# Fitting a helical minibinder to a STAS domain protein

A tryptophan on one of the target's helices was the landmark of this binding site, offering a broad aromatic face beside a stretch of small alanine and glycine residues. The target was a STAS domain protein from Piscirickettsia salmonis, and the binder was a 74-residue minibinder that met it with two helices. All structures and binding outcomes here were computed, and none came from an experiment.

Target sequence: MVMQQQCFDQAEHQAELAKSESTTGFALKGEISFKTVNGLWQQSLVLFADMSGEAGDDLQVDLAQVTLLDSAGLGLLVAWKKWAQARQLVVCYRAAPTSVKTLAVVNRVSLILAL

Starting binder: SLQTILNNFQRAHRAFKVLLKEALAREAAILAAGSTPESERALKYTRNTIILDELYIEGIGEVIEELKAWIAAQ

Modelled complex:
């Protein structure tokens, strides 16, 4: 049973959400997919916990180091937008690679994500 | 094609509905079994998963409805 948990952790090793030097700045890195979105979500609830609902606050999420993003990954980005809206926060996605932007356009979510 | 994109989102949407149902059942089983330190951590993890699944279903559901309207307007 421990083996199954460790294999899951190895899959999540291919993706990371990390705080930048700014308390409102974060970086998303690696494969953002069906295999990694739940782990990234769990990390985000810890990392985003101190964000206030004050007007003018935003979450800056840098996408420059995303290497792969599928439909579950797009859904995670949408879920963060909706999560933030409920808390009167604004999520800003920055530096998305061309492949991520193309996928968002093809899937008609580019406007929702403001990419 | 737009229909292919719609089919892919509908497939993912259905998959997350199944995951939500499974997570809700897991939550209920944890609550019925009683409290230990391991069960409290599992409960928190499961409840966080439920929130993700619900937000995904809601958000992708909105995208699906927009795609259907776009196709119908063609």
């Amino acid at each position: 049973m421990v083996m199954q948990q460790q294999c899951f952790d190895q899959a999540e090793h291919q993706a990371e959400l990390a705080k930048s030097e700014s308390t409102t700045g974060f970086a998303l890195k690696g494969e953002i997919s069906f295999k990694t979105v739940n782990g990234l979500w769990q990390q985000s609830l810890v990392l985003f916990a101190d964000m206030s609902g004050e007007a003018g606050d935003d979450l800056q999420v840098d996408l420059a180091q995303v290497t792969l993003l599928d439909s579950a990954g797009l859904g995670l980005l949408v879920a963060w937008k909706k999560w933030a809206q409920a808390r009167q926060l604004v999520v800003c996605y920055r530096a998305a690679p061309t492949s991520v932007k193309t996928l968002a356009v093809v899937n008609r979510v580019s406007l929702i994500l403001a990419l | 094609s737009l229909q292919t994109i719609l089919n892919n989102f509908q497939r993912a949407h259905r998959a997350f509905k199944v995951l939500l149902k499974e997570a809700l059942a897991r939550e209920a089983a944890i609550l019925a079994a009683g409290s230990t330190p391991e069960s409290e951590r599992a409960l928190k993890y499961t409840r966080n998963t439920i929130i993700l699944d619900e937000l995904y279903i809601e958000g992708i559901g909105e995208v699906i409805e927009e795609l259907k309207a776009w196709i119908a307007a063609q």

Binder helix 2 ran past the target's tryptophan, W41, and across its G75, A79 and K82. Helix 1 reached from target V106 and N107 to the loop bearing F34. Each mutant was compared with its parent, the best design at that point, and only substitutions that improved the prediction were carried forward.

## The F34 loop and the W41 helix

In terms of predicted binding, F16→S made the binder far inferior to the parent. On helix 1, F16 had rested against target F34 and A72. Serine is too small and polar to fill the space of a phenyl ring, so the substitution probably removed a hydrophobic support. No reliable bound structure emerged to confirm this.

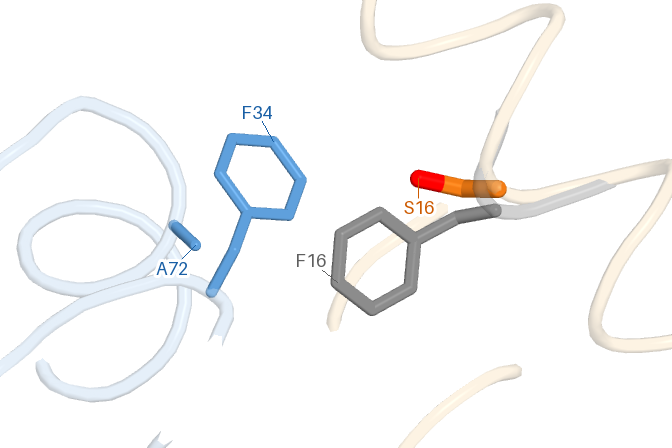
F16→S overlaid on the parent's pose, with the old side chain in gray, the new one in orange, and target F34 and A72 in blue. These views use one predicted model apiece and draw its polar contacts as dashes; the description keeps to bonds found in a majority of the models.

The paired N48→W and T49→S substitutions on helix 2 severely hurt predicted binding. Binder N48 had hydrogen-bonded to target Q42, made a backbone hydrogen bond with W41 and touched L45, while binder T49 had hydrogen-bonded to target N38 and Q42. The mutant could not be placed with confidence. A bulky indole may have disrupted this polar network, or the loss of threonine's methyl group may have loosened it.

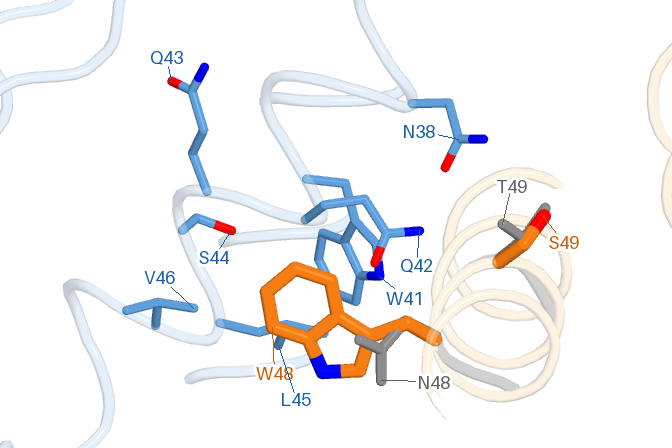
N48→W and T49→S overlaid on the parent's pose, near target N38, W41, Q42 and L45.

Modelled engagement of the target by the F16→Y mutant waned sharply. Tyrosine kept the ring that had met target F34 and A72, yet the binding geometry became uncertain. Taken with the serine result, this suggested a snug, nonpolar site with little tolerance for an added hydroxyl.

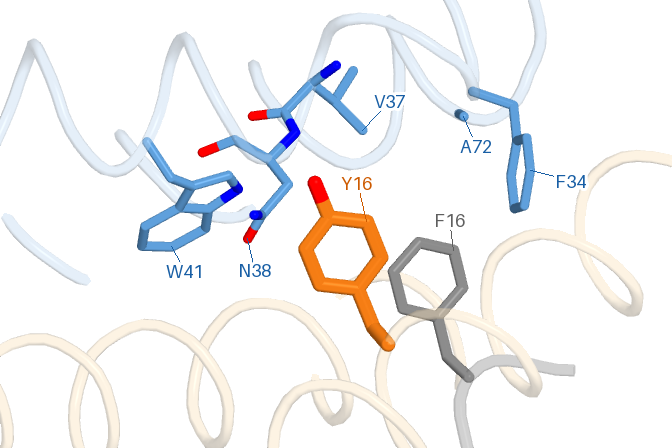
F16→Y with target F34, V37, N38, W41 and A72.

With L55→M, the binder likely ranked far below the parent. L55 on helix 2 had nestled among target W41, A79, K82 and W83. Methionine is also hydrophobic, but it is unbranched and more flexible, and may have filled this pocket less well. The mutant gave no dependable pose in which to check that idea.

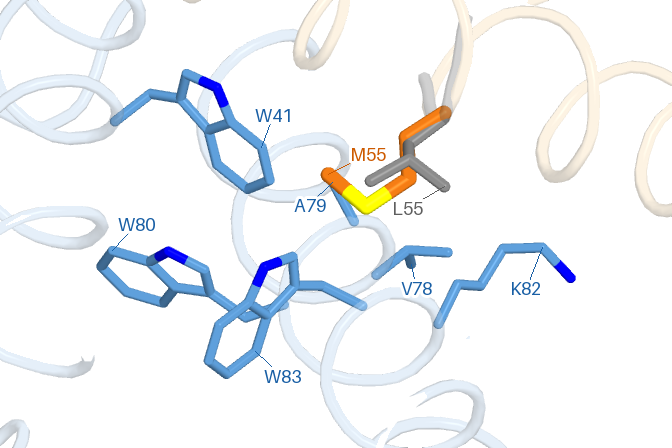
L55→M overlaid on the parent's pose, among target W41, A79, K82 and W83.

## The flanks at N107, Q42 and F34

F9→T presumably left the binder much inferior to the parent at binding the target. F9 on helix 1 had lain against target N107, and the mutant had no convincing placement. Threonine's short, beta-branched side chain covers less surface and suits a helix less well, and either property could have mattered.

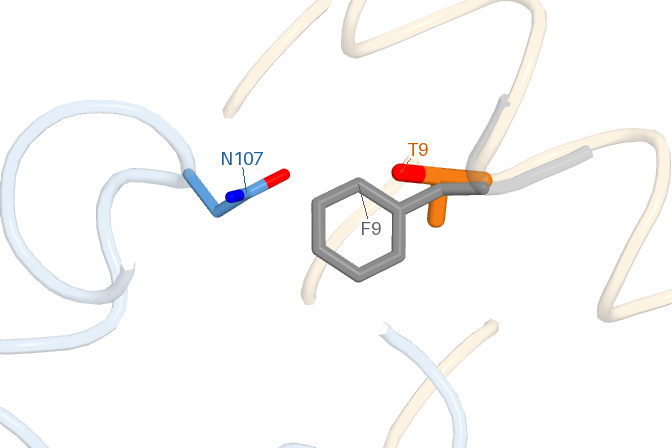
F9→T overlaid on the parent's pose, beside target N107.

The Y45→F substitution was about neutral for predicted binding and was not kept. At this helix 2 position, phenylalanine preserved both the packing against target Q42 and the backbone hydrogen bond to it. The tyrosine hydroxyl therefore seemed dispensable in this parent.

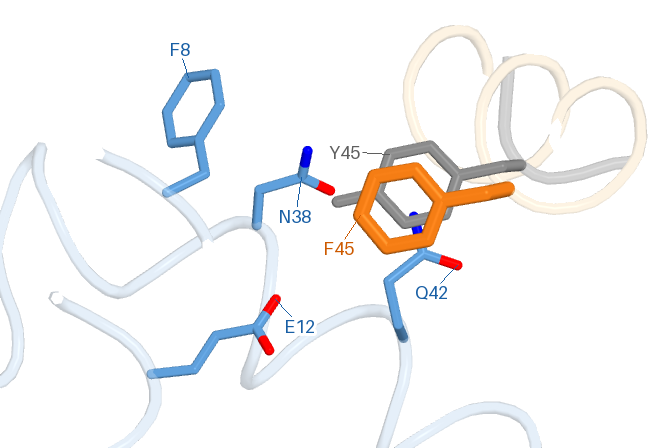
Y45→F with target F8, E12, N38 and Q42.

Computed engagement of the target by the A15→R mutant intensified. Alanine on helix 1 had made no lasting contact with the target, whereas arginine reached its F34. Arginine's long aliphatic stem and flat guanidinium group can both lie against an aromatic ring, which plausibly explained the gain. This mutant became the parent.

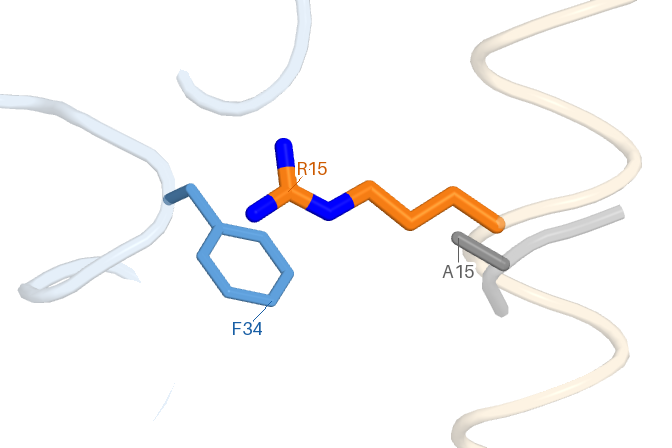
A15→R beside target F34.

## The surface between N38 and G75

With L52→W and Y56→V together, the binder likely ranked below the parent. On helix 2, L52 had touched target N38 and W41, and tryptophan extended that reach to V37, G75, L76 and A79. Valine at binder position 56 still touched target G75, but gave up tyrosine's contact with A72 and its hydrogen bond to the S71 backbone. Binder I51 also lost contact with target W41. Neither substitution could be blamed alone, but a wider footprint at one position had not ensured a better design.

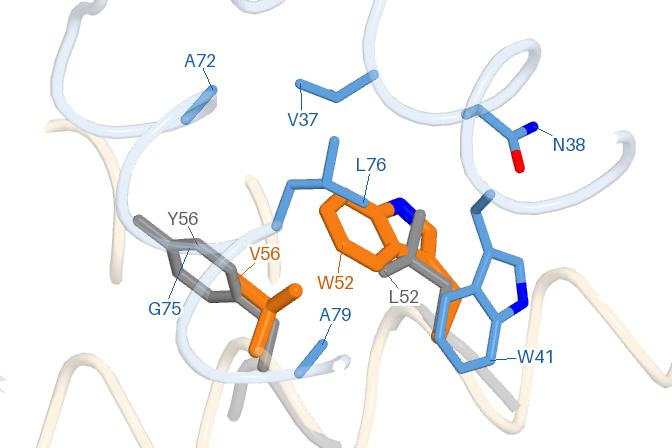
L52→W and Y56→V with target V37, N38, W41, A72, G75, L76 and A79.

For predicted binding, Y45→K made the binder inferior to the parent. In this parent, Y45 had hydrogen-bonded to target N38 and leaned on N38 and Q42. Lysine retained only the backbone hydrogen bond to Q42, and binder L55 lost its contact with target W83. Since phenylalanine had been tolerated, the missing ring was a likelier cause than the missing hydroxyl.

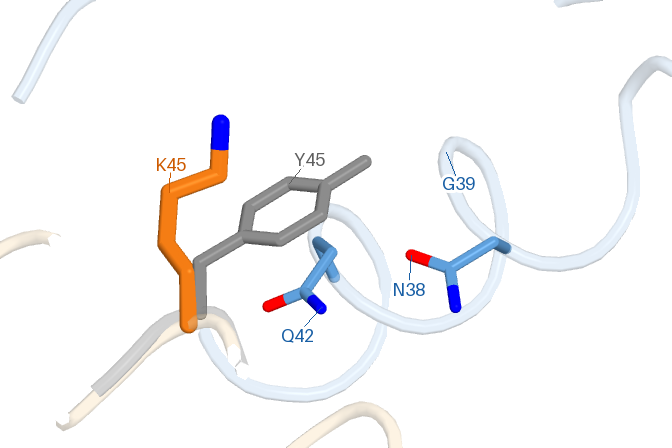
Y45→K with target N38, G39 and Q42.

## The start of helix 1

The I5→P substitution greatly helped predicted binding and was carried forward. Isoleucine had touched target V106, while proline sat against the neighboring N107. Proline usually disrupts the middle of a helix but is better tolerated near its start, where its rigid ring may have helped seat the binder. The small shift in contacts did not by itself explain so large a gain.

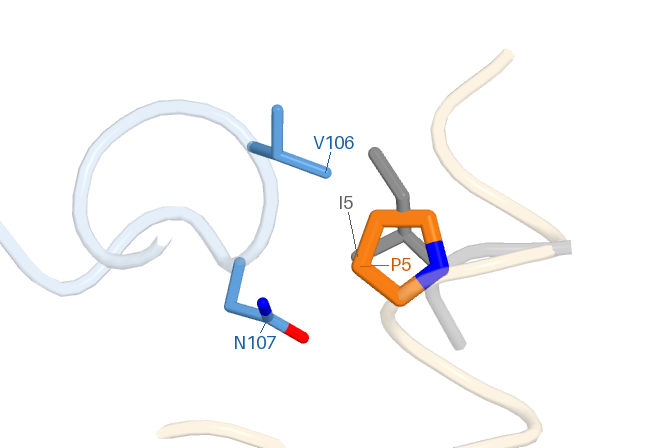
I5→P beside target V106 and N107.

## Along the face of helix 2

Predicted engagement of the target by the Y45→I mutant fell steeply. Like lysine, isoleucine kept the backbone hydrogen bond to target Q42 but lost the packing against it and the hydrogen bond to N38. Hydrophobicity alone was apparently insufficient, and the substitutions at binder position 45 together pointed to a preference for a flat aromatic ring.

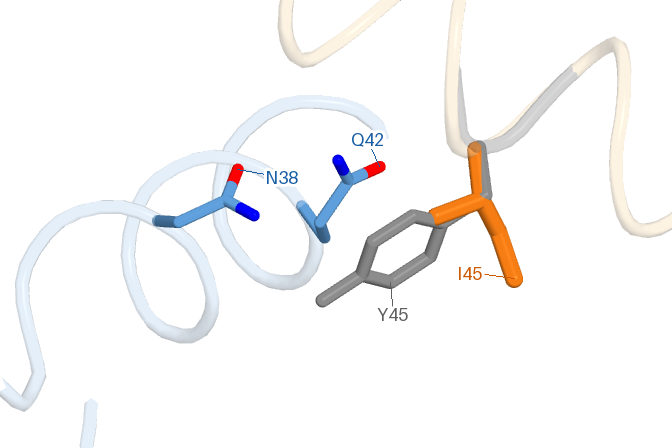
Y45→I with target N38 and Q42.

With Y56→Q, the binder likely ranked above the parent, and it took the parent's place. Tyrosine had hydrogen-bonded to the backbone of target S71 and rested on A72 and G75. Glutamine stayed against G75 and bonded to the backbone of A72 and L76 instead. Small residues leave a helix's main chain accessible, which may have suited a slender amide able to donate and accept hydrogen bonds. Nearby, binder L52 and L55 picked up contacts with target V37 and K82, respectively, while binder I60 eased away from target G75.

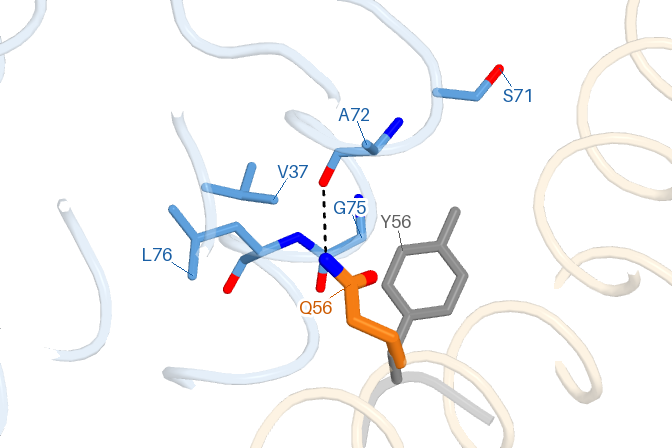
Y56→Q with target V37, S71, A72, G75 and L76.

Together, N48→Y and E62→W presumably made the mutant a far poorer binder than the parent. Binder Y48 kept the backbone hydrogen bond with target W41 and lay against Q42 and L45, but lacked asparagine's hydrogen bond to Q42. Binder W62 exchanged a salt bridge with target K82 for contact with I112. In addition, binder T49 and L52 lost their packing against target N38 and V37, respectively. Both mutants with a large aromatic at position 48 thus fared badly, hinting at crowding, although each carried a second substitution.

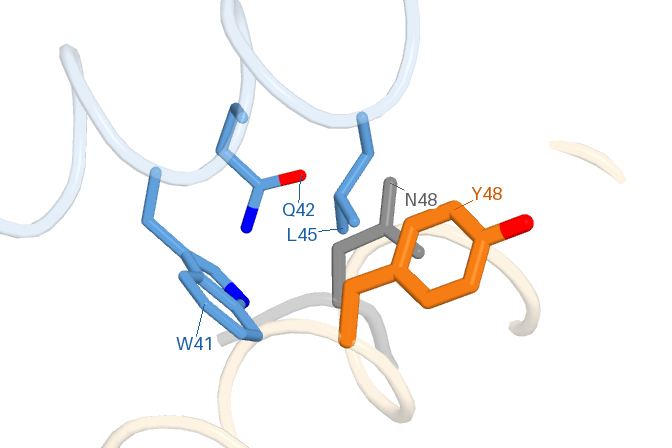
N48→Y with target W41, Q42 and L45.

## Around the rim of the interface

The R15→L substitution made little difference to modelled binding, so arginine stayed. Leucine also reached target F34. This suggested that arginine's advantage over alanine came from having enough side chain to touch the ring, with no particular need for a positive charge.

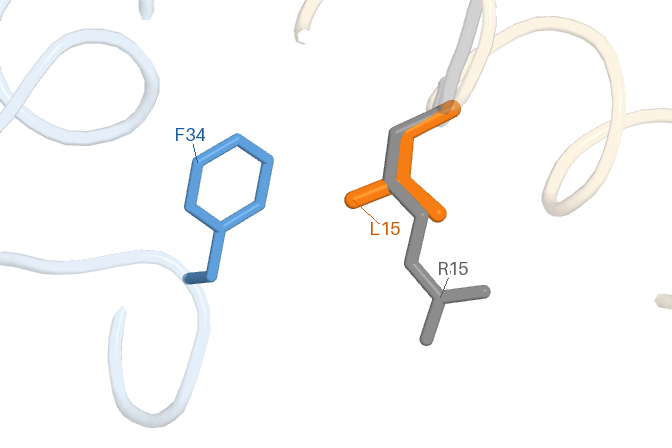
R15→L beside target F34.

Computed engagement of the target by the E62→N mutant persisted essentially unchanged, and glutamate was retained. Asparagine lost the salt bridge to target K82 and formed no stable contact in its place. Exposed salt bridges often contribute little because water competes for both charges. The earlier setback with N48→Y and E62→W was therefore unlikely to have come from losing this bridge alone.

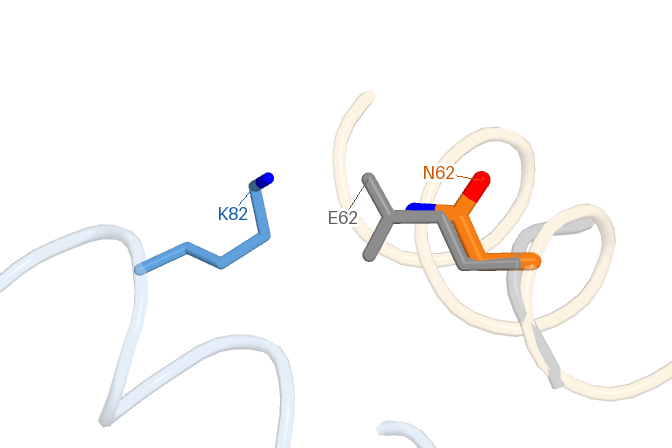
E62→N beside target K82.

With I51→E and W70→A, both on helix 2, the binder likely ranked above the parent, and the pair was carried forward. Glutamate preserved isoleucine's contact with target W41 and added a salt bridge to R87, a plausible fit for a side chain with a nonpolar stem and a charged tip. Alanine only grazed target R108, against which tryptophan had rested. Binder P5 renewed its contact with target N107, and binder N48 gained packing against target Q42. The salt bridge was an appealing explanation, but neither substitution was tested alone.

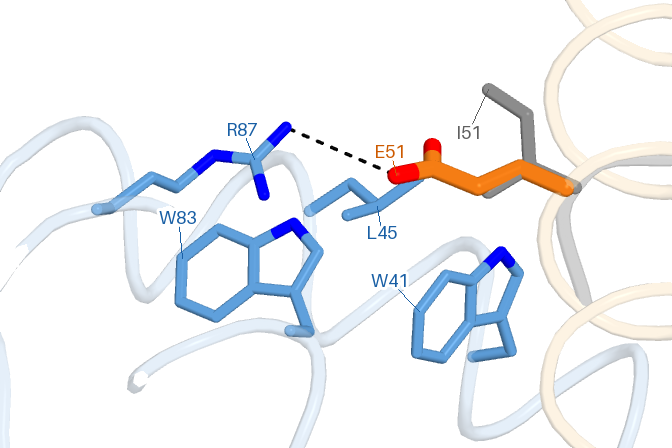
I51→E with target W41, L45, W83 and R87.

In terms of predicted binding, F9→L with I60→V left the binder on par with the parent, and neither was adopted. Binder F9 had by then been touching target S71, L74 and N107, of which leucine kept only N107. On helix 2, both isoleucine and valine at position 60 merely brushed the target. Binder P5 and L19 gained contacts with target V106 and F34, respectively, while binder Q56 lost its hydrogen bond to the target's L76 backbone. These shifts may have balanced out. Set against the threonine result, the outcome suggested that position 9 needed hydrophobic bulk more than aromaticity.

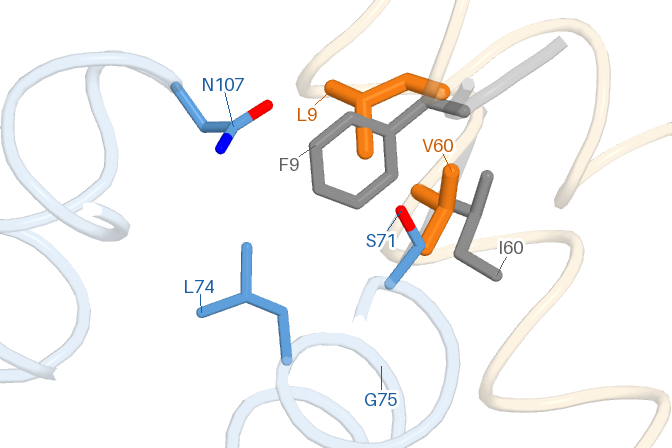
F9→L and I60→V with target S71, L74, G75 and N107.

## The interface as a whole

The best design combined I5→P, A15→R, I51→E, Y56→Q and W70→A. It ranked far above the starting binder in predicted binding, and its interface was modelled with confidence.

Final binder: SLQTPLNNFQRAHRRFKVLLKEALAREAAILAAGSTPESERALKYTRNTIELDELQIEGIGEVIEELKAAIAAQ

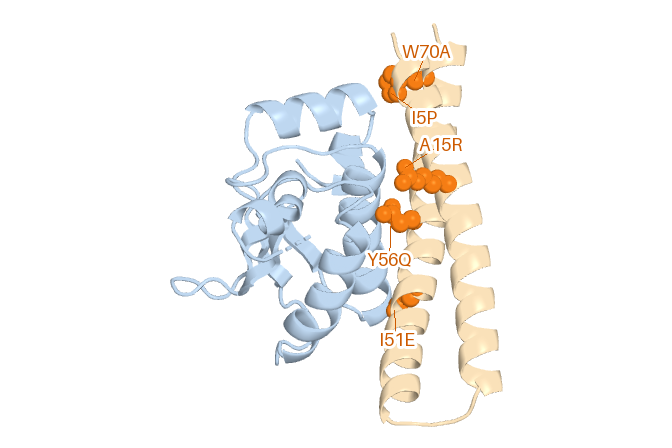
The final complex, with the target in pale blue, the binder in pale orange, and side chains that differ from the start as orange spheres.

The predictions favored a binder with closely fitted hydrophobic side chains: phenylalanine at 16 against target F34 and A72, leucine at 55 in the pocket by target W41 and W83, and a sizeable nonpolar residue at 9 against target N107. They also favored an aromatic ring at binder position 45, proline at 5, and a side chain at 15 long enough to reach target F34.

Among polar groups, the predictions preferred glutamine at binder position 56, where the target's backbone was accessible. The best design kept its N48 and T49 hydrogen-bonded around target N38 and Q42, with L52 alongside. Glutamate at 51, facing target R87, was favored in combination with alanine at 70, while the charges at 15 and 62 appeared optional.

The choices to avoid, according to the predictions, were small polar residues at binder positions 9 and 16, loss of the ring at 45, and even the seemingly mild F16→Y and L55→M. Large aromatics at 48 and 52 and valine at 56 also warranted caution, although that evidence came only from double mutants.